# A minibinder interface on a Chloroflexota homing endonuclease domain

A tryptophan, with an aspartate one helical turn away, marks a binding site on the homing endonuclease LAGLIDADG domain-containing protein of a Chloroflexota bacterium. All structures here are predicted, and every effect comes from a model's scoring of the interface, untested by experiment.

Target sequence: MTIAVSGTHPHVALRRVAPDPVQFQVILGSLLGDARLVGRPHLRRMRIAHRATRRDYVWWKYDRLAMFVMDPPMEHDGLMAFETVPHPIFDDLARLFRGAGGMGHARRDAIAKLVRPLGLAVWLADVERLELRAREFSPEQREVALAS

Starting binder, 94 residues: MEDEAIEIVREGLRRGKDPEEIAEEVLEKLGLSPDDDYYDAAYEAIKYAIEKIKKKGEKSSPERKIRNLIKWILRRLRRRHGRVPSSWEDYEEE

In silico complex, binder last:
Amino acid sequence: MTIAVSGTHPHVALRRVAPDPVQFQVILGSLLGDARLVGRPHLRRMRIAHRATRRDYVWWKYDRLAMFVMDPPMEHDGLMAFETVPHPIFDDLARLFRGAGGMGHARRDAIAKLVRPLGLAVWLADVERLELRAREFSPEQREVALAS
Amino acid sequence: MEDEAIEIVREGLRRGKDPEEIAEEVLEKLGLSPDDDYYDAAYEAIKYAIEKIKKKGEKSSPERKIRNLIKWILRRLRRRHGRVPSSWEDYEEE
Repeated sequence: MTIAVSGTHPHVALRRVAPDPVQFQVILGSLLGDARLVGRPHLRRMRIAHRATRRDYVWWKYDRLAMFVMDPPMEHDGLMAFETVPHPIFDDLARLFRGAGGMGHARRDAIAKLVRPLGLAVWLADVERLELRAREFSPEQREVALAS
Repeated sequence: MEDEAIEIVREGLRRGKDPEEIAEEVLEKLGLSPDDDYYDAAYEAIKYAIEKIKKKGEKSSPERKIRNLIKWILRRLRRRHGRVPSSWEDYEEE
């Protein structure tokens, strides 16, 4: 019996390893913002893309995701993007975010319980609201939002 | 510790060591046991990144990847007591 070679790629070994709390917040905040879930069930992954003027922010996300990303961000047509590896957490998150045109109260409540300061900061930074809202934050709130 | 681990990678590459050997030395330096749930994943990821460095046309991004992996491993080692999440609901407690 011949062992399949495709089973040696790092993401196969990673399927049993969950993101840590920091990584989960980056993932969650990104999905609330501009990131997209892509791929078929069991092969779902997350695509992160931002304007190339925000390349440092894209790299910041890439660095935090560590083992859950492989290929570096690539710039094309003014966008800089990368994808995570396929991972079961993205199938799980697809179930949470799946809904026709919006979230029900229960799903919003679940997401609210999951979001921590880092996830909120990522969400706001994705939609570029951090600059507008930084004028309204106290110094302590700004420090939390920018610490991400 | 991070700098010491990355130096193992640099020295191993300089001396022509196999990616497998370098990855094992890095993980040993970091104190990761083959019994840890994520040892295989860490090993394969570091090995893969080292293979990318050795391949013609690769740039500095594989070294950045290795440094990020080392940081992640060290962070995970500090949190070994925690419950292992299996779904998004498990993160409500974290």

The binder's helix 4 runs from target Trp59 and Asp63 past the Ala66–Pro72 loop to the Val17–Asp20 loop. Helix 3 faces target Ala13 and Leu14, and helix 5 meets target Phe24, Leu96 and Leu114. Each trial mutates the template, the best binder so far.

## Helix 5 and the hydrophobic patch

Trial 1 combines W88L and E94L. Binder Trp88 packs against target Asp92, Leu96, Ala110 and Leu114, while Glu94 grazes target Pro21 and Arg116. The pair is predicted to be beneficial and becomes the template. Leu88 settles among target Phe24, Ile89, Asp92, Leu93 and Leu96, Leu94 rests on target Pro21, and binder Lys52 gains a salt bridge to target Asp71. Leucine may fit this largely nonpolar patch better than a bulky indole, though neither mutation is tested alone.

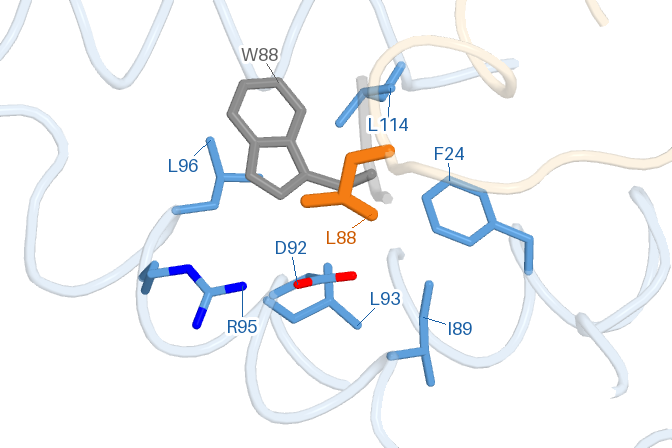
W88L, with the old side chain in gray, the new one in orange, and target residues including Phe24, Ile89, Leu93 and Leu96 in blue. In every panel, a dashed line is a polar contact in that particular model; a bond that most other predictions lack is treated as absent in the text.

## Helices 3 and 4 along the target loops

Trial 2 introduces Y48E and W72H. Binder Tyr48 lies on target Pro10 and Met70; Trp72 covers target Val17, Ala66 and Met67 and hydrogen-bonds to Gln23. The variant ranks higher and is carried forward. Glu48 retains target Met70, while His72 gives up target Val17 but adds a hydrogen bond to Asp20. A smaller, polar ring plausibly suits this boundary between polar and nonpolar surface.

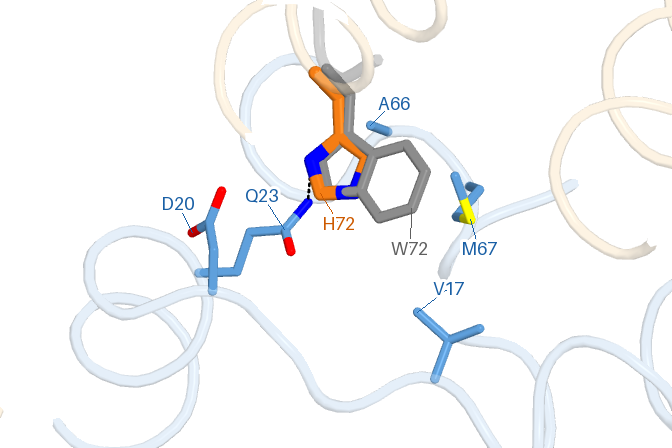
W72H with target Val17, Asp20, Gln23, Ala66 and Met67.

Trial 3 makes R64Y, K65L, R76Q and E93Y. Binder Arg64 packs on target Trp59 and pairs with Asp63, Lys65 and Arg76 hydrogen-bond to the target backbone at Val69 and Ala18 respectively, and Glu93 brushes target Arg116. The set is far inferior by the score and is discarded. No reliable pose emerges, perhaps because the mutations strip positive groups that face a carboxylate and backbone carbonyls.

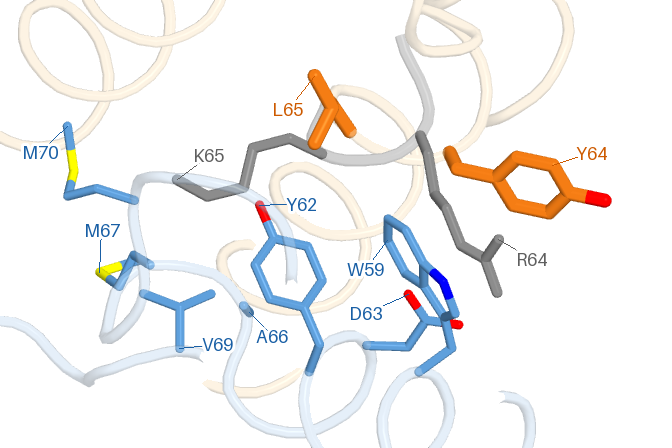
K65L and R64Y, laid onto the template's pose, near target Trp59, Asp63 and Val69.

In trial 4, E48F and R64V replace the binder's contact with target Met70 and its arginine at target Trp59 and Asp63. The result ranks much lower. Phe48 still reaches target Met70, but Val64 makes no stable contact, and binder Asn68 and His72 lose hydrogen bonds. A short, uncharged residue at 64 is the likelier cause.

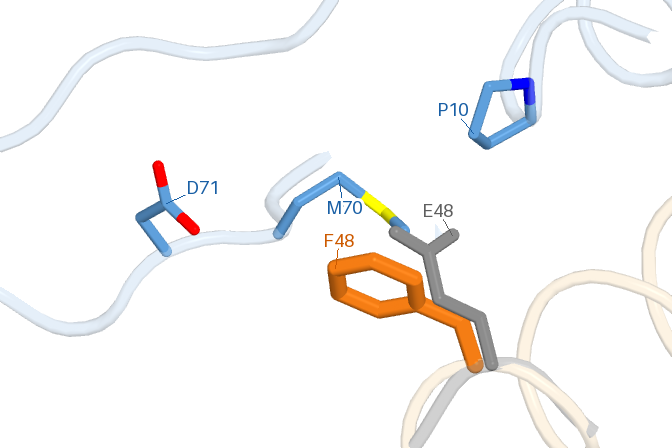
E48F with target Pro10, Met70 and Asp71.

Trial 5 applies D40S and E48D, where binder Asp40 skims target Ala13 and Glu48 rests on target Met70. The change is predicted to be neutral, and the template stays. Ser40 remains marginal, Asp48 scarcely reaches target Met70, and binder Lys52 loses its salt bridge, suggesting that these contacts contribute little.

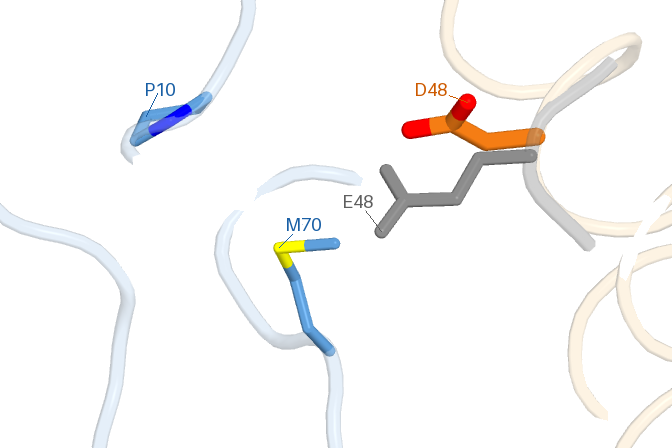
E48D with target Pro10 and Met70.

## The edges of the interface

Trial 6 brings D37Y, D40E, S61F and P62L. Binder Asp37 and Pro62 have no stable contacts, Asp40 grazes target Ala13, and Ser61 only brushes target Trp59 and Pro72. Superior by the score, this variant becomes the template. Tyr37 packs on target Val17, Glu40 on Ala13, and Phe61 on Trp59 and Pro72; Leu62 stays clear. Binder Arg76 also gains a hydrogen bond to target Gln23. Larger side chains probably help by covering exposed nonpolar surface, but their separate shares are unknown.

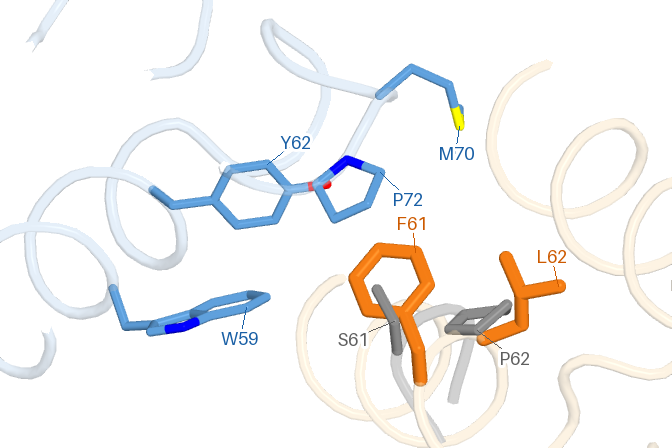
S61F and P62L near target Trp59, Tyr62, Met70 and Pro72.

Trial 7 tests Y37R, F61V, R76I and Y91T. Binder Tyr37 covers target Val17, Phe61 covers target Trp59 and Pro72, and Arg76 bonds to target Ala18 and Gln23. Binder Tyr91 packs on target Phe24 and hydrogen-bonds to the Pro19 backbone. The combination is predicted to be strongly deleterious. The model cannot place this binder with confidence, possibly because packing and hydrogen bonds are removed across the site at once.

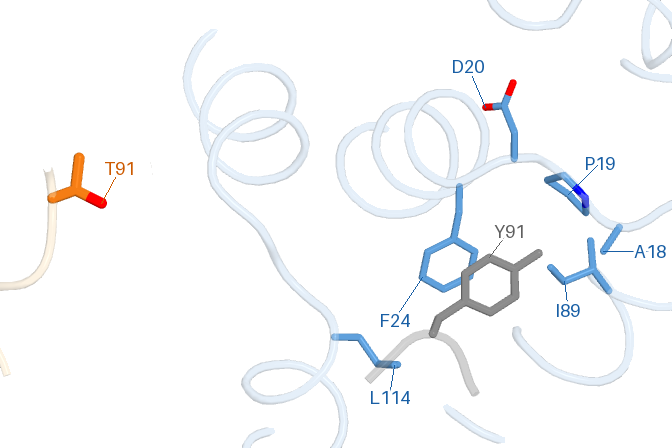
Y91T, laid onto the template's pose, near target Pro19 and Phe24.

Y38P and A45T make up trial 8. Binder Tyr38 packs on target Val17, and Ala45 lightly touches target Met67. The variant ranks level with the template, which is retained. Pro38 largely withdraws from target Val17 while Thr45 packs on target Met67, so loss and gain may cancel.

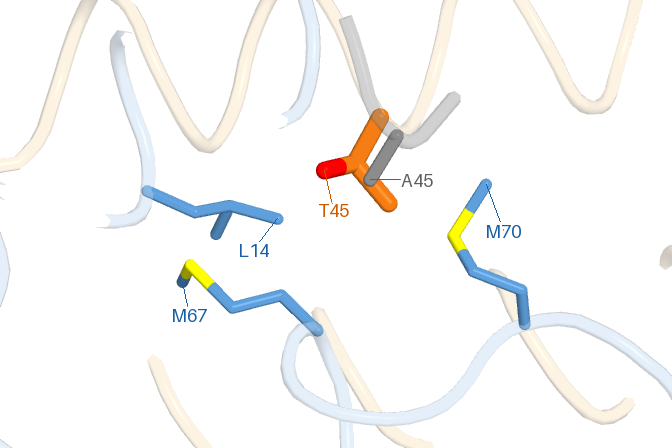
A45T with target Leu14, Met67 and Met70.

## The shared face of helices 4 and 5

Trial 9 combines K65Q, R76K, R79K and L88F. Binder Lys65 engages target Val69 and Met70, Arg76 bonds to target Ala18 and Gln23, Arg79 skims target Asp20 and Pro21, and Leu88 occupies the hydrophobic patch. The variant ranks far lower. Gln65 bonds to the target Met70 backbone, Lys76 loses target Gln23, Lys79 disengages, and Phe88 trades target Ile89 for Leu114. These modest shifts do not clearly explain so large a drop.

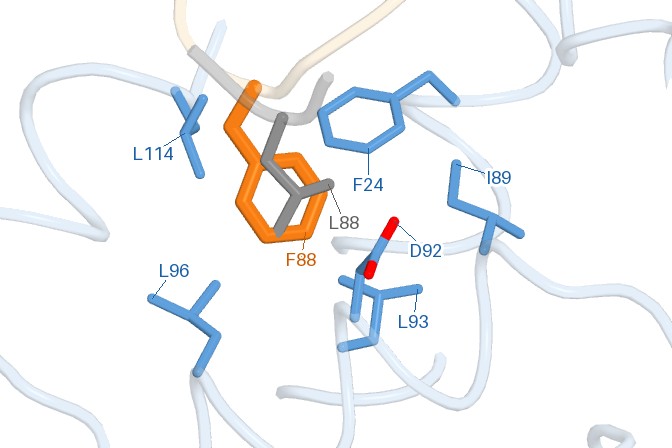
L88F with target Phe24, Ile89, Leu93, Leu96 and Leu114.

Trial 10 makes Y38H, E40D, L88A and Y91V. Binder Tyr38 and Glu40 touch target Val17 and Ala13 respectively, while Leu88 and Tyr91 both pack on target Phe24. A strongly deleterious effect is predicted. His38 keeps its contact and Asp40 weakens, but Ala88 and Val91 lose the target altogether, and binder Pro85 and Glu92 lose packing too. The small side chains appear unable to anchor helix 5.

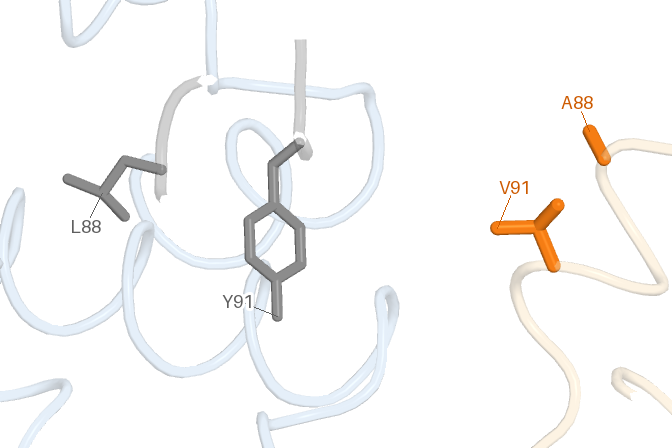
L88A and Y91V, with the old binder laid onto the new pose and no target residue close enough to draw.

Trial 11 introduces E40P, K65M, N68R and H72F. Binder Glu40 rests on target Ala13, Lys65 and Asn68 bond to the target backbone at Val69 and Asp63 respectively, and His72 packs on target Gln23 and Ala66. This design is far inferior by the score. Its pose is uncertain; lost hydrogen bonds, crowding at 68 or a proline within helix 3 could each contribute.

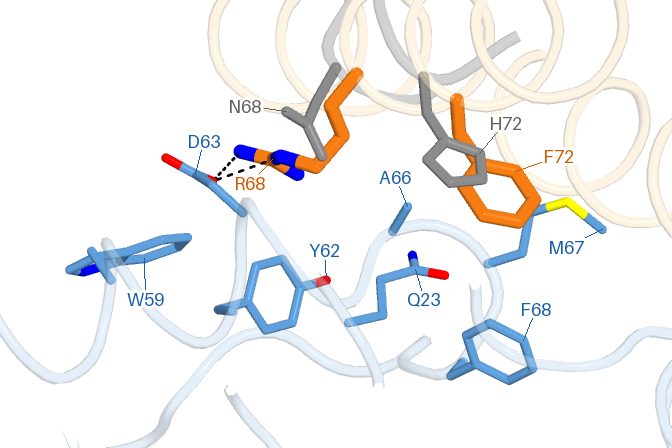
H72F and N68R near target Gln23, Asp63, Ala66 and Met67.

In trial 12, E44A and S60P alter binder residues with no stable target contact. The prediction is neutral, and neither is adopted. Ala44 now touches target His11 and Pro60 stays clear, consistent with both positions being peripheral.

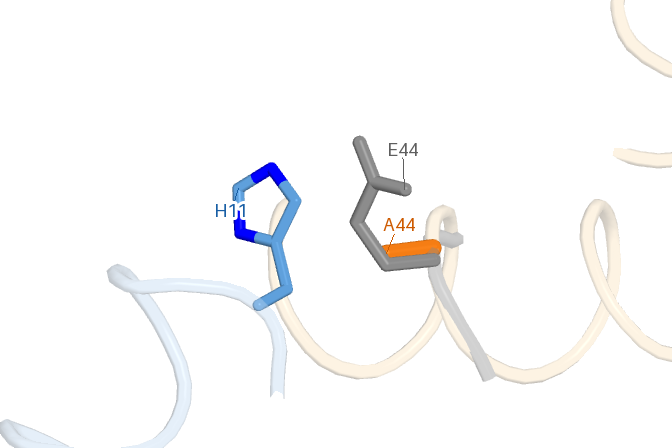
E44A with target His11.

Trial 13 pairs I70V with E92L. Binder Ile70 has no stable target contact, whereas Glu92 packs on target Lys113 and Leu114 and makes a backbone hydrogen bond with Arg116. The pair ranks much lower. Leu92 keeps the packing without the hydrogen bond, and binder Pro85 leaves target Ala18. An acid may suit these basic neighbours better, although Val70 could also loosen the binder's own fold.

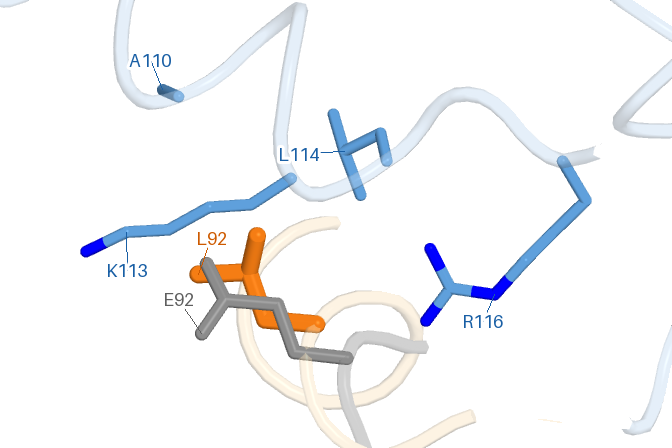
E92L with target Ala110, Lys113, Leu114 and Arg116.

Trial 14 applies A41M, R64M, H72I and Y91F. Binder Ala41 sits against target Ala13 and Leu14, Arg64 against Trp59 and Asp63, His72 against Gln23 and Ala66, and Tyr91 against Pro19 and Phe24. The set is predicted to be highly deleterious. No dependable pose results. Met41 may be too large, and the other mutations remove polar groups, including the tyrosine hydroxyl that can bond to the target backbone.

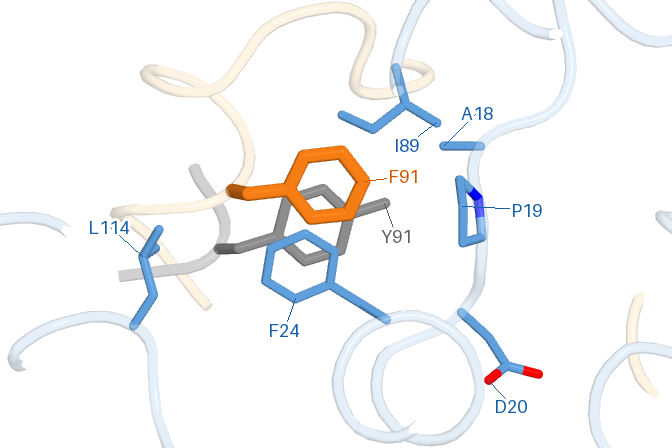
Y91F near target Pro19, Asp20 and Phe24.

Trial 15 tests K65T, H72I, Y91W and E92F. Binder Lys65, Tyr91 and Glu92 hydrogen-bond with target Val69, Pro19 and Arg116 respectively, and His72 lies on target Gln23 and Ala66. By the score, the variant is greatly inferior. It cannot be placed reliably, which suggests that hydrophobic bulk is no substitute for these polar contacts.

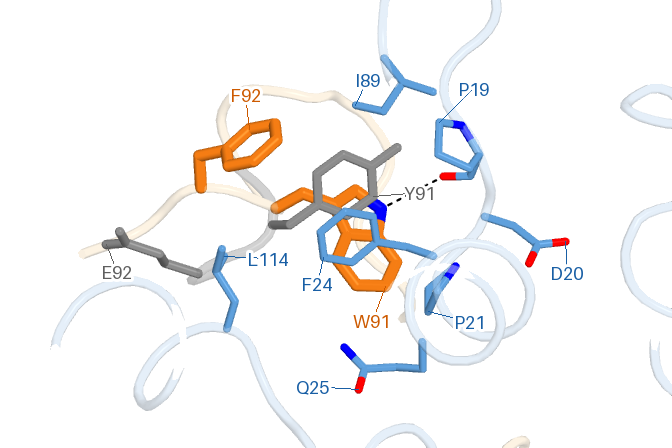
Y91W and E92F near target Pro19, Pro21, Phe24 and Leu114.

## Helix 4 from the tryptophan to the glutamine

Trial 16 combines E40Y, F61L, R64K and K65R. Binder Glu40 touches target Ala13, Phe61 and Arg64 share target Trp59, Arg64 pairs with target Asp63, and Lys65 bonds to target Val69. The variant ranks about the same, leaving the template unchanged. Tyr40 only grazes target Ala13, Leu61 keeps Trp59, and Arg65 bonds to the target backbone at Ala66 and Val69. Lys64 makes no stable contact, so the salt bridge seems dispensable here, perhaps because the charge remains or Arg65 compensates.

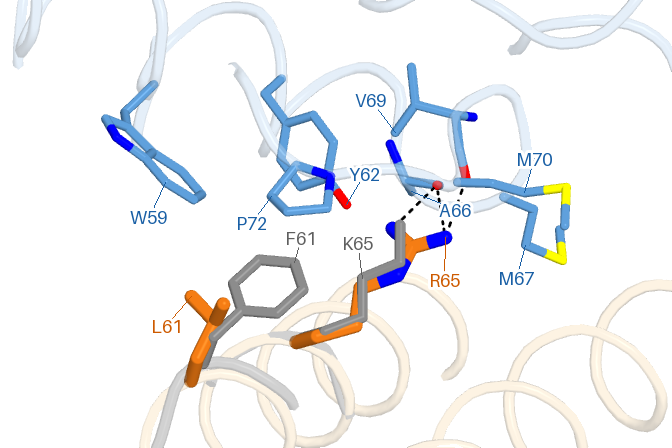
K65R and F61L near target Trp59, Ala66, Val69 and Pro72.

Trial 17 makes F61M and R76K. Binder Phe61 covers target Trp59 and Pro72, and Arg76 bonds to target Gln23 and the Ala18 backbone. The predicted effect is strongly deleterious. Met61 preserves the packing, while Lys76 keeps only the Ala18 bond. Suspicion falls on the loss of arginine's broad guanidinium group, although the Gln23 bond also disappears in neutral trial 8 and cannot alone explain the drop.

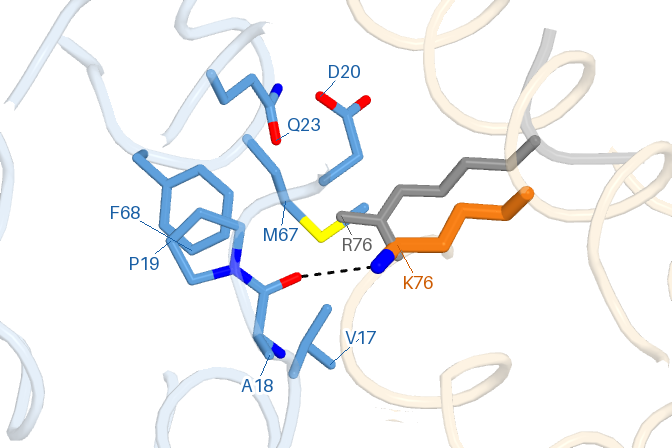
R76K with target Ala18, Asp20 and Gln23.

Trial 18 introduces A42L and H72R. Binder Ala42 skims target Met67, and His72 packs on target Gln23 and Ala66. The variant ranks lower and is set aside. Leu42 remains marginal, while Arg72 forms a salt bridge with target Asp20 and extends its packing to Val22 and Met67. Binder Tyr37 and Glu48 lose their packing, so the local gain may come with a less favorable seating overall.

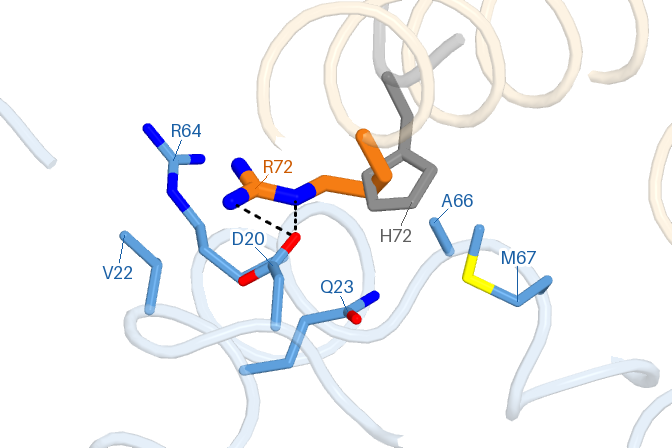
H72R with target Asp20, Val22, Gln23, Ala66 and Met67.

## The assembled interface

The best design is the trial 6 template, carrying D37Y, D40E, Y48E, S61F, P62L, W72H, W88L and E94L. It ranks far higher than the start, and its interface is predicted with confidence.

Final binder: MEDEAIEIVREGLRRGKDPEEIAEEVLEKLGLSPDDYYYEAAYEAIKEAIEKIKKKGEKSFLERKIRNLIKHILRRLRRRHGRVPSSLEDYEEL

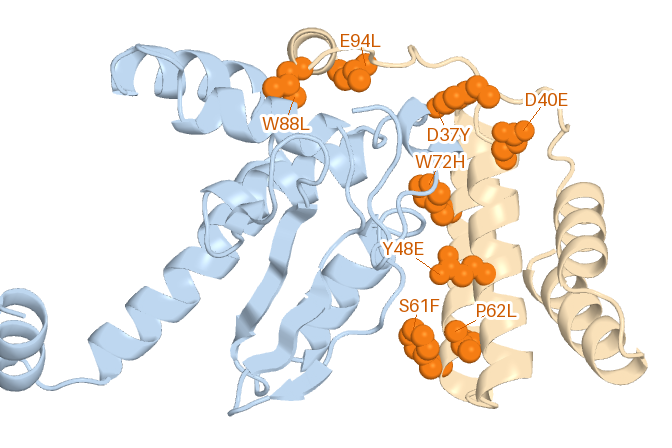
The final complex, with the target in pale blue, the binder in pale orange, and side chains that differ from the start as orange spheres.

## What the target favors

The predictions favor hydrophobic anchors around a polar centre, although every position is judged from combined mutations. Binder position 88 suits leucine in the patch formed by target Phe24, Ile89, Leu93 and Leu96. Position 61 suits phenylalanine, or possibly leucine, against target Trp59. Tyr37 on target Val17 and Leu94 on target Pro21 extend the nonpolar cover.

Along binder helix 4, the preferred residues are basic ones at 64 and 65, facing target Asp63 and the Val69 backbone, with asparagine at 68, histidine at 72 and arginine at 76. On helix 5, the predictions favor Tyr91 for both packing and hydrogen bonding, and Glu92 beside target Lys113 and Arg116. Binder positions 38, 44, 45 and 60 appear more tolerant.

Changes to avoid, on this computed evidence, are shrinking binder residues 88 and 91, removing the charge at 64, 65 or 92, and replacing Arg76, even with lysine.